The starting design is an 87-residue helical minibinder, modelled against a largely helical patch of its target, a PIN domain-containing protein.

Starting design: DNRFLFFLFLRATGMARRFLRGVPDEEEAAEYKRAFQKALQSGDPEAKRRVREIRIRVLRRMIRLAEEQGDEEVLAKARAQLARLEQ

Target: MRILLDTHILLWTLADSPRLSTRARRLIEDASEVHVSAASFWEMAIKIGLGKLNVGLDTVRDGCRESGFIELPIAVEHTLAIRDLGNHHRDPFDRILVATAMTEPMRLLTADPQVAGYSELAVLV

Structure prediction before any mutation:
């Protein structure tokens, strides 16, 4: 299974957070490819600047690389796919992550039921 | 299971979870988790060095076990990763 981590799942994975479900842990361990989007790094940078997240971005990137996670750039095709999403959720970062998963394709791991509602490719964990 | 973070590190080598055979043990895994979390939160150079030290120690033990059991796949992958860390 090729998977894409949403931003919360990524952070919980690297932190080994108790918020990360057993299902998510197993899917990440068993995945053939684990991807992390540049959009998640952009979201984290914004939250750090607002004082809402206290983590080193370089340390997150190093953790991703050391875990064999694949850094996925944002492609135009990902952005075009946003047109196919409904207007149920306004977070632009969640929207680009879902659109990315639909385009590649890959399964998006998320703990947010609203994100999971966008596509059958989303996996609620 | 405290071994999750070490398994994430081993993913880069392509080793399956079943090849670990109880390595790291529970104490090693807890030690690794604490050091990794400290390095992640603060960027503390001492925590980063501790993470590297634990990785090297566990990989050397994996190599010894793989040699004893004749497990060529684990041996090749663990040696490659150890060489990378020692560069």
């Amino acid at each position: 299974m090729r998977i894409l981590l949403d931003t919360h799942i990524l952070l919980w994975t690297l932190a080994d957070s108790p918020r990360l479900s057993t299902r998510a842990r197993r899917l990440i361990e068993d995945a053939s490819e684990v991807h992390v989007s540049a959009a998640s790094f952009w979201e984290m940078a914004i939250k750090i600047g607002l004082g809402k997240l206290n983590v080193g971005l370089d340390t997150v990137r190093d953790g991703c690389r050391e875990s064999g996670f694949i850094e996925l750039p944002i492609a135009v095709e990902h952005t075009l796919a946003i047109r196919d999403l409904g207007n149920h959720h306004r977070d632009p970062f969640d929207r680009i992550l879902v659109a990315t998963a639909m385009t590649e394709p890959m399964r998006l791991l998320t703990a947010d039921p609203q994100v999971a509602g966008y596509s059958e490719l989303a996996v609620l964990v | 299971d405290n071994r999750f973070l070490f398994f994430l590190f081993l993913r880069a080598t392509g080793m399956a979870r079943r090849f670990l055979r109880g390595v790291p043990d529970e104490e090693e895994a807890a030690e690794y988790k604490r050091a990794f979390q400290k390095a992640l939160q603060s960027g503390d150079p001492e925590a980063k060095r501790r993470v590297r030290e634990i990785r090297i120690r566990v990989l050397r033990r994996m190599i010894r076990l793989a040699e004893e059991q004749g497990d060529e796949e684990v041996l090749a992958k663990a040696r490659a990763q150890l060489a990378r860390l020692e560069q």

On binder helix 1, Phe4, Leu5 and Leu8 rest against the target around its Thr13, Leu14 and Asp16, while Arg11 hydrogen-bonds to the target's backbone. Binder helix 3 contributes Lys33, Gln37 and Leu40, and binder Arg17 and Arg55 form salt bridges with target Glu29 and Glu66.

None of these binders was made or tested; all structures and binding effects are computed. Each step makes one or two swaps in the best binder so far, called the template.

Step 1. What does swapping Phe4 to Arg do?

Prediction: Affinity falls. The helix 1 ring lies against target Thr13, Asp16, Leu20, Arg25 and Glu29. Arginine forms a salt bridge with that glutamate, but lost packing and a positive charge near target Arg25 probably outweigh it.

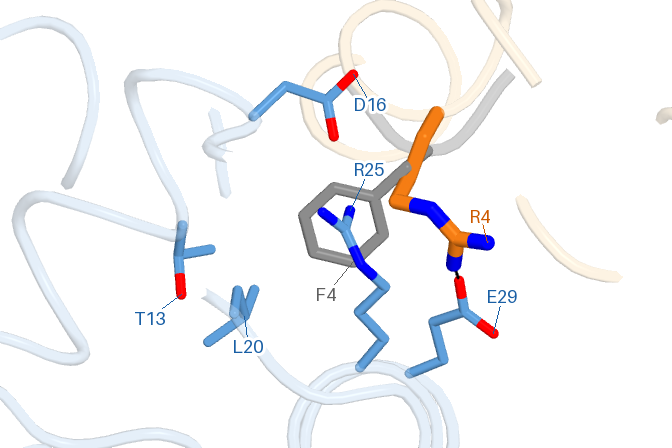
Phe4 to Arg, with the old side chain gray, the new one orange, and target Thr13, Asp16, Leu20, Arg25 and Glu29 blue. These views use one predicted model apiece and draw its polar contacts as dashes; a bond that most other predictions lack is treated as absent in the text.

Step 2. How about Leu40 to Asn, on helix 3?

Prediction: Affinity is about unchanged, and the template stays. Leucine nestles against target Leu14, Ala15, Thr59 and Val60, whereas polar asparagine only grazes that patch. The contacts do not explain why this is tolerated.

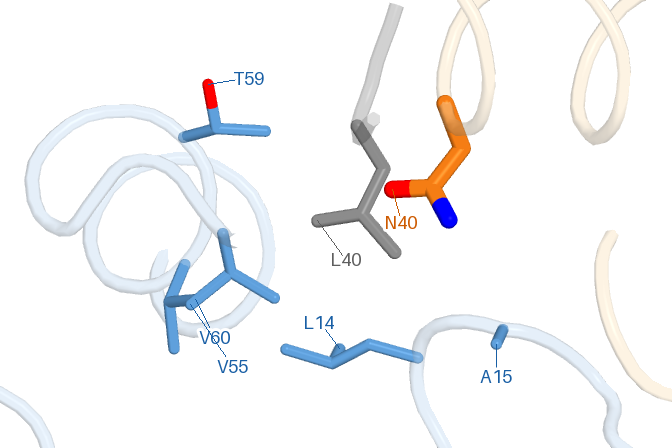
Leu40 to Asn, with target Leu14, Ala15, Val55, Thr59 and Val60.

Step 3. What follows from Lys33 to His, on the same helix?

Prediction: The swap is expected to hurt. Lysine's salt bridge with target Asp16 becomes a hydrogen bond. Histidine is mostly neutral, which likely makes it a poorer partner for the acid.

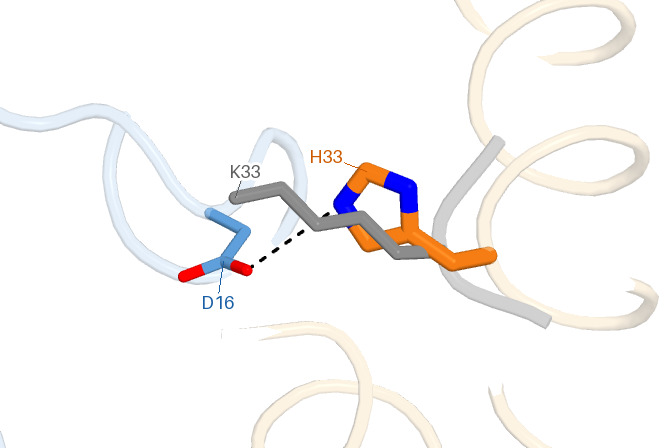
Lys33 to His, beside target Asp16.

Step 4. What happens with Leu8 to Trp, on helix 1?

Prediction: Affinity falls sharply. Leucine sits against target Thr13, but with tryptophan the binder has no reliable placement on the target. The double ring may be too bulky here.

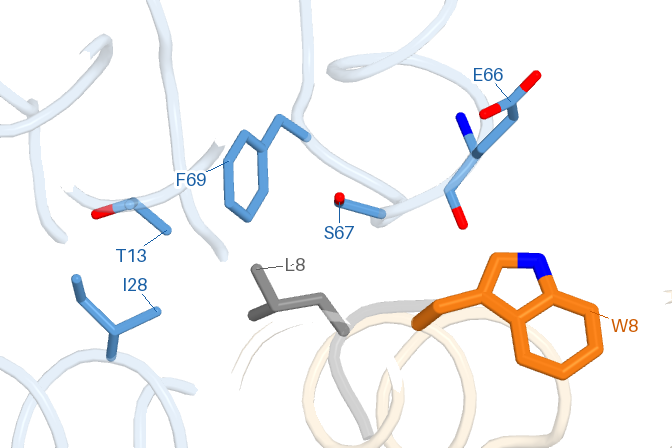
Leu8 to Trp, with target Thr13, Ile28, Glu66, Ser67 and Phe69.

Step 5. What about Leu8 to Tyr together with Arg17 to His, on helix 2?

Prediction: This is expected to be a much weaker binder. Its placement is too uncertain to say what replaces the contacts with target Thr13 and Glu29. A crowded ring, the loss of arginine's charge, or both could be responsible.

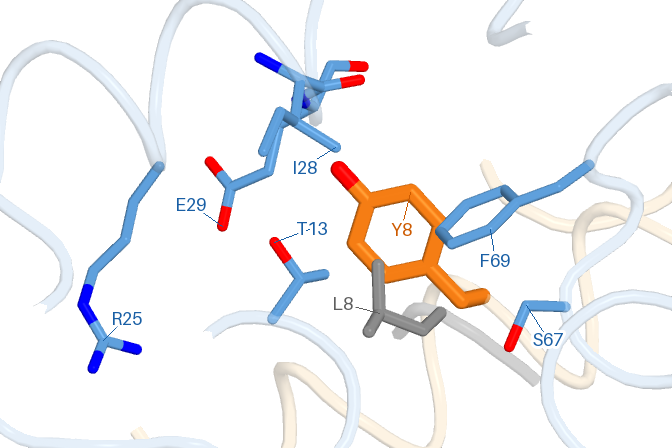
Leu8 to Tyr, with target Thr13, Arg25, Ile28, Glu29, Ser67 and Phe69.

Step 6. And Leu8 to Met with Arg17 to Tyr?

Prediction: The pair is expected to hurt. Methionine leaves target Thr13 for Ile28, Glu29 and Phe69, while tyrosine gives up the salt bridge to target Glu29 and finds no lasting partner. Neither swap can be blamed alone.

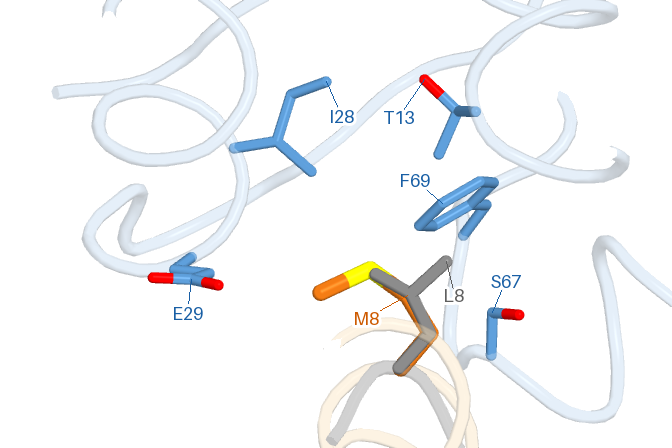
Leu8 to Met, with target Thr13, Ile28, Glu29, Ser67 and Phe69.

Step 7. What does Gln81 to Arg do, on helix 5?

Prediction: Affinity rises, and this becomes the template. Glutamine makes no consistent contact, but arginine pairs with the acid of target Glu66 and hydrogen-bonds to its backbone, probably thanks to its length and charge. Binder Arg55 gives up its own bridge to that glutamate, while binder Phe9 settles against it.

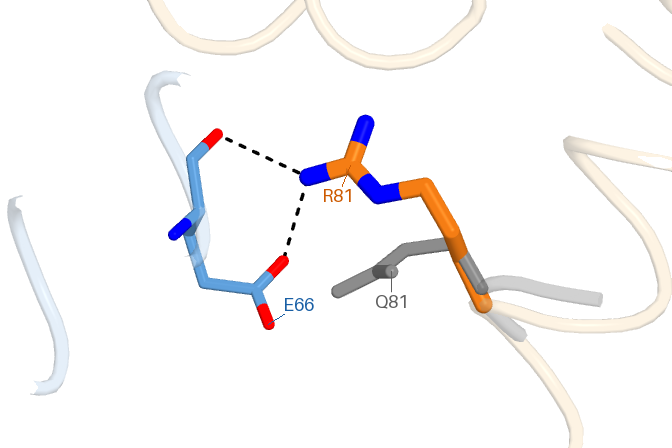
Gln81 to Arg beside target Glu66, with the old binder laid onto the new pose.

Step 8. How does Phe9 to Tyr fare, on helix 1?

Prediction: It is expected to give a weaker binder. Either ring leans on target Glu66, but binder Phe36 loses its packing against target Thr59 and Gly63. Accommodating the hydroxyl may shift the interface.

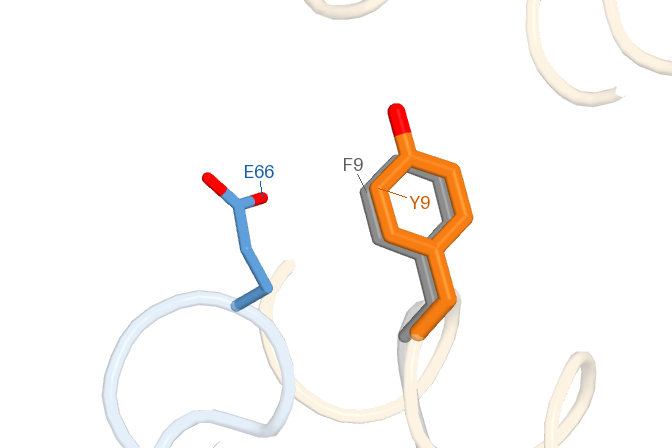
Phe9 to Tyr, beside target Glu66.

Step 9. What comes of Arg55 to Trp, on helix 4?

Prediction: Affinity falls steeply. In this template, the arginine forms a salt bridge with target Asp62 and lies along Glu66. Tryptophan only brushes the glutamate, and a neutral ring seems a poor match for this acidic patch.

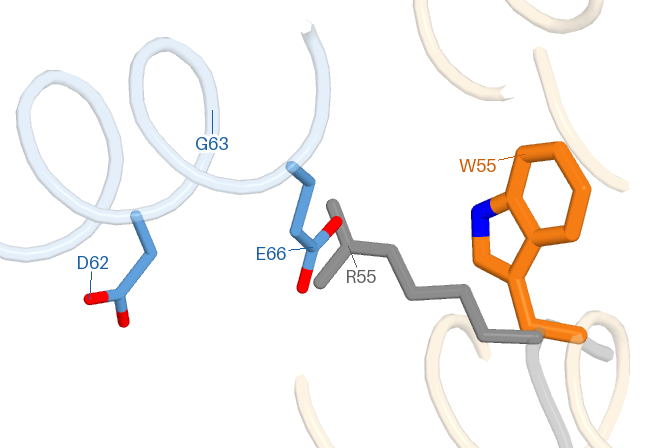
Arg55 to Trp, with target Asp62, Gly63 and Glu66.

Step 10. What about Leu5 to Arg, on helix 1?

Prediction: The swap is expected to hurt. Both side chains touch target Leu14 and Asp16, so the contacts offer little explanation. Arginine may pay for partly burying a charge without gaining a salt bridge.

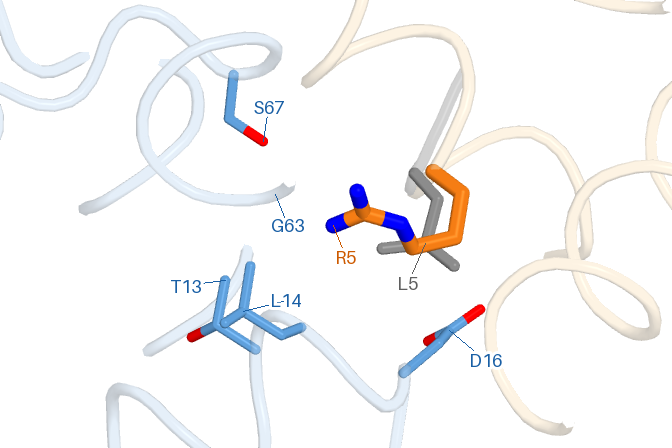
Leu5 to Arg, with target Thr13, Leu14, Asp16, Gly63 and Ser67.

Step 11. What is the effect of Phe9 to Leu?

Prediction: Affinity falls. Leucine hardly reaches target Glu66, where phenylalanine rests its ring. Together with the tyrosine result, this suggests a preference for a plain aromatic ring.

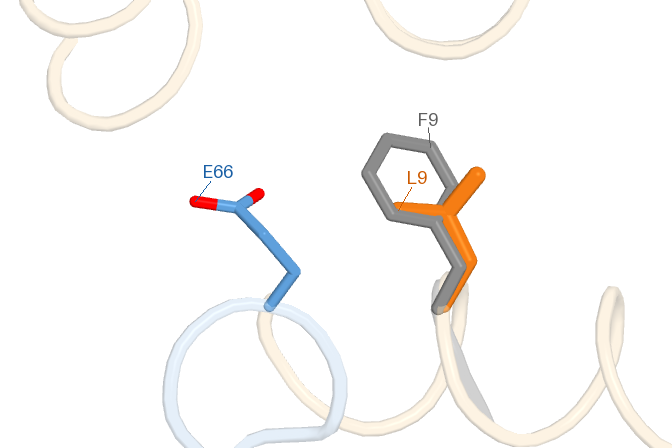
Phe9 to Leu, beside target Glu66.

Step 12. How does Leu5 to Tyr turn out?

Prediction: It is expected to hurt badly. Tyrosine keeps leucine's partners and adds hydrogen bonds to the backbone of target Leu14, Ala15 and Asp16. However, binder Leu8 parts from target Ser67, and binder Leu40 from target Leu14. The ring may make its bonds at the expense of the wider fit.

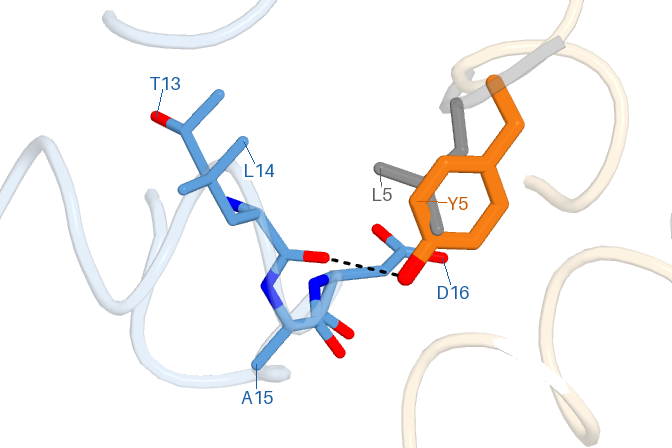
Leu5 to Tyr, with target Thr13, Leu14, Ala15 and Asp16.

Step 13. What happens with Leu40 to Ser?

Prediction: Affinity falls. Leucine here contacts target Leu14, Ala15, Val55, Thr59 and Val60, and its backbone hydrogen-bonds to that of target Gly56. Serine holds none of these. Since asparagine is tolerated on the earlier template, small size may matter more than polarity.

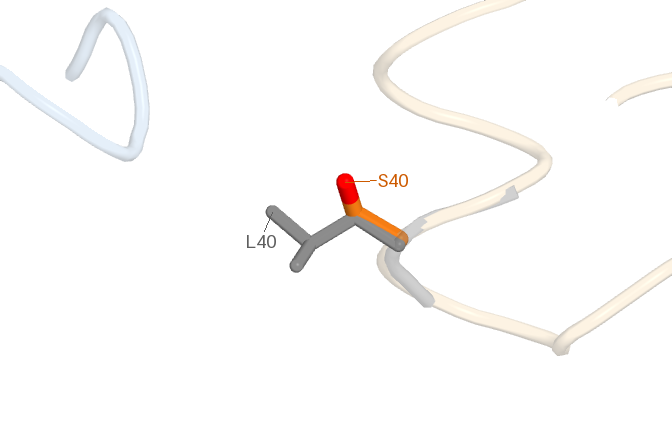
Leu40 to Ser, with the old binder laid onto the new pose and no target residue near enough to draw.

Step 14. What do Gln37 to Pro and Lys48 to Glu do together?

Prediction: This is expected to be a far weaker binder. The hydrogen bond from Gln37 to the backbone of target Ala15 disappears, as does the faint contact from Lys48 to target Thr59. Proline could distort helix 3, and glutamate on helix 4 could be repelled by the target's acids, but their effects cannot be separated.

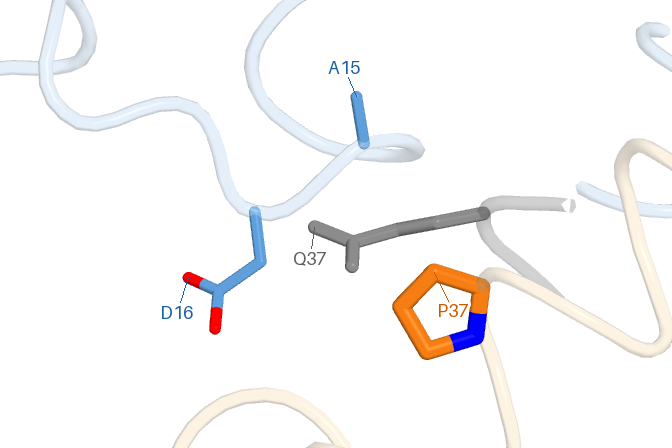
Gln37 to Pro, with target Ala15 and Asp16.

Step 15. How about Phe4 to Trp?

Prediction: The swap is expected to help, and it joins the template. Tryptophan keeps all of phenylalanine's partners, reaches target Ile28, and hydrogen-bonds to the backbone of target Thr13. Unlike arginine, its broad ring appears to supply a hydrogen-bond donor without sacrificing packing.

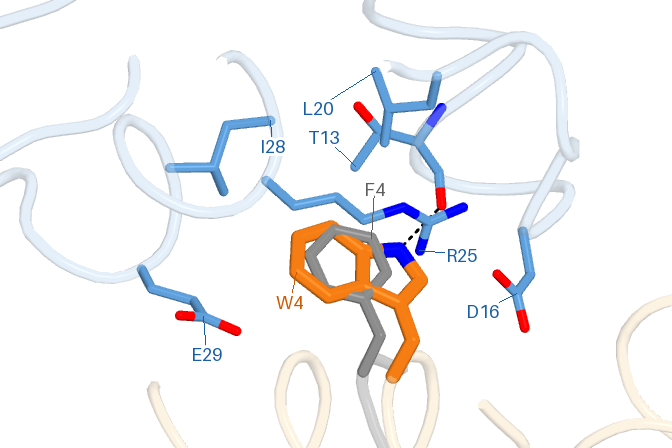
Phe4 to Trp, with target Thr13, Asp16, Leu20, Arg25, Ile28 and Glu29.

Step 16. What follows from Phe6 to Leu with Gln41 to Phe?

Prediction: This is expected to be a stronger binder, and both swaps carry forward. Position 6 has no stable target contact either way. On helix 3, Gln41 only skims target Asn54, whereas phenylalanine lies against target Ala15 and Val55. That hydrophobic contact is a plausible contributor, though neither swap is tried alone.

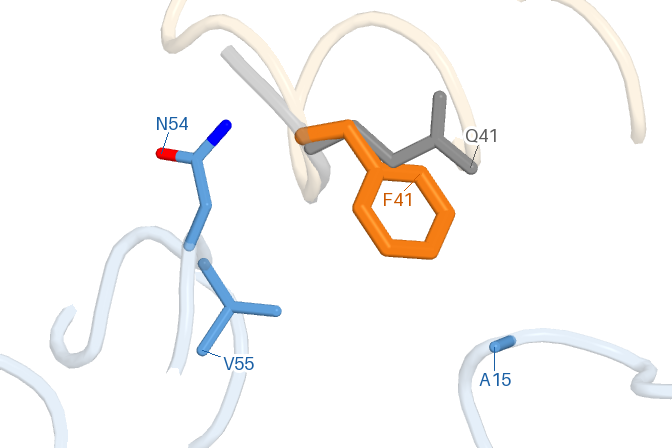
Gln41 to Phe, with target Ala15, Asn54 and Val55.

Step 17. What does Ala39 to Lys do, on helix 3?

Prediction: Affinity stays about level, so the template is kept. Alanine scarcely meets target Thr59, while lysine lies against it and bridges to target Asp62. Meanwhile, binder Lys48 loses its salt bridge with target Asp58, so gains and losses may cancel.

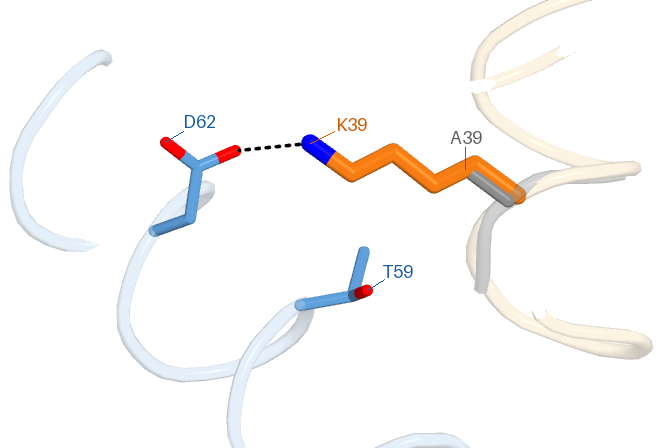
Ala39 to Lys, with target Thr59 and Asp62.

Step 18. And Glu31 to Ala, on the same helix?

Prediction: Little change is expected, and the swap is not adopted. Neither side chain engages the target steadily, which probably explains the indifference.

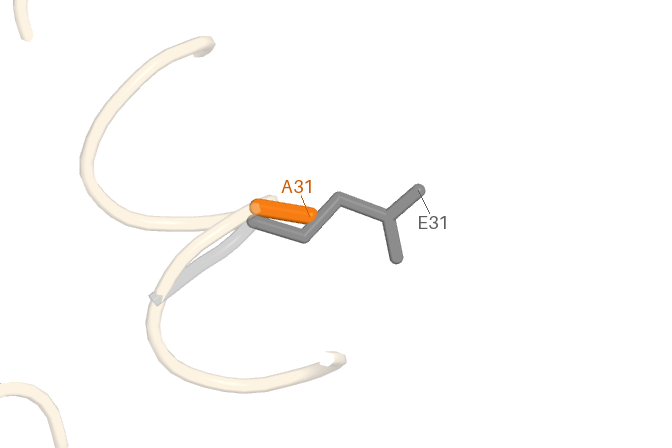
Glu31 to Ala, with no target residue near enough to draw.

Step 19. What about Asp1 to Ser with Phe7 to Tyr?

Prediction: Affinity is much the same, and the template stands. The binder's first residue only brushes target Asp16 in either form, and both rings at position 7 rest on target Glu29. The hydroxyl appears to add little.

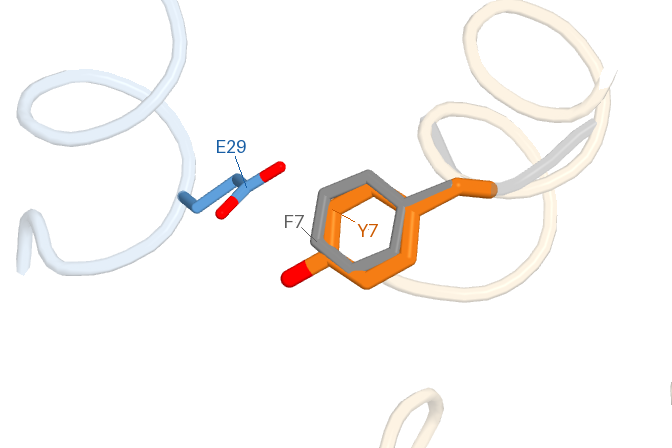
Phe7 to Tyr, beside target Glu29.

The best design overall is the template from step 16, carrying Phe4 to Trp, Phe6 to Leu, Gln41 to Phe and Gln81 to Arg. It is predicted to bind far more strongly than the starting design, and its interface is modelled with confidence.

Final design: DNRWLLFLFLRATGMARRFLRGVPDEEEAAEYKRAFQKALFSGDPEAKRRVREIRIRVLRRMIRLAEEQGDEEVLAKARARLARLEQ

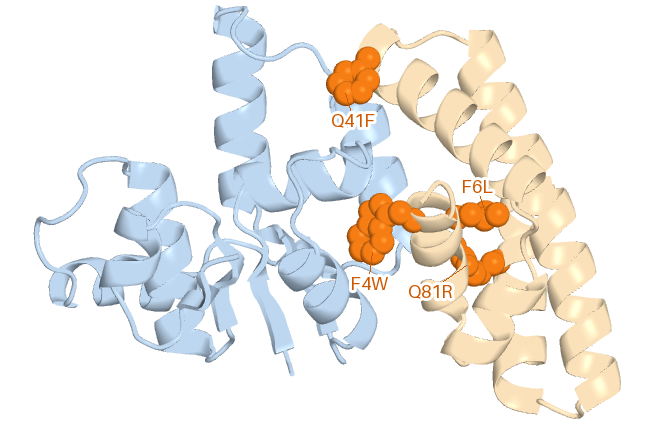
The final complex, with the target pale blue, the binder pale orange, and side chains that differ from the start as orange spheres.

So what does this target want? On binder helix 1, the predictions favor closely fitted hydrophobic side chains: tryptophan at 4, packing broadly and bonding to the backbone of target Thr13, leucines at 5 and 8, and phenylalanine at 9. On helix 3, the favored design covers the patch around target Leu14, Ala15, Val55 and Thr59 with its own Phe36, Leu40 and Phe41.

Around that core, the predictions favor positive charges facing the target's acids, especially binder Lys33 at target Asp16, binder Arg55 at target Asp62, and binder Arg81 at target Glu66. Binder Arg17, Lys48 and Arg84 add further salt bridges, while Arg11 and Gln37 bond to the target's backbone.

They argue against arginine at binder positions 4 and 5, tyrosine at 5 and 9, bulky rings at 8 and 55, leucine at 9, histidine at 33, serine at 40, and proline at 37 combined with glutamate at 48. A new hydrogen bond or salt bridge seems most likely to help when the surrounding packing survives.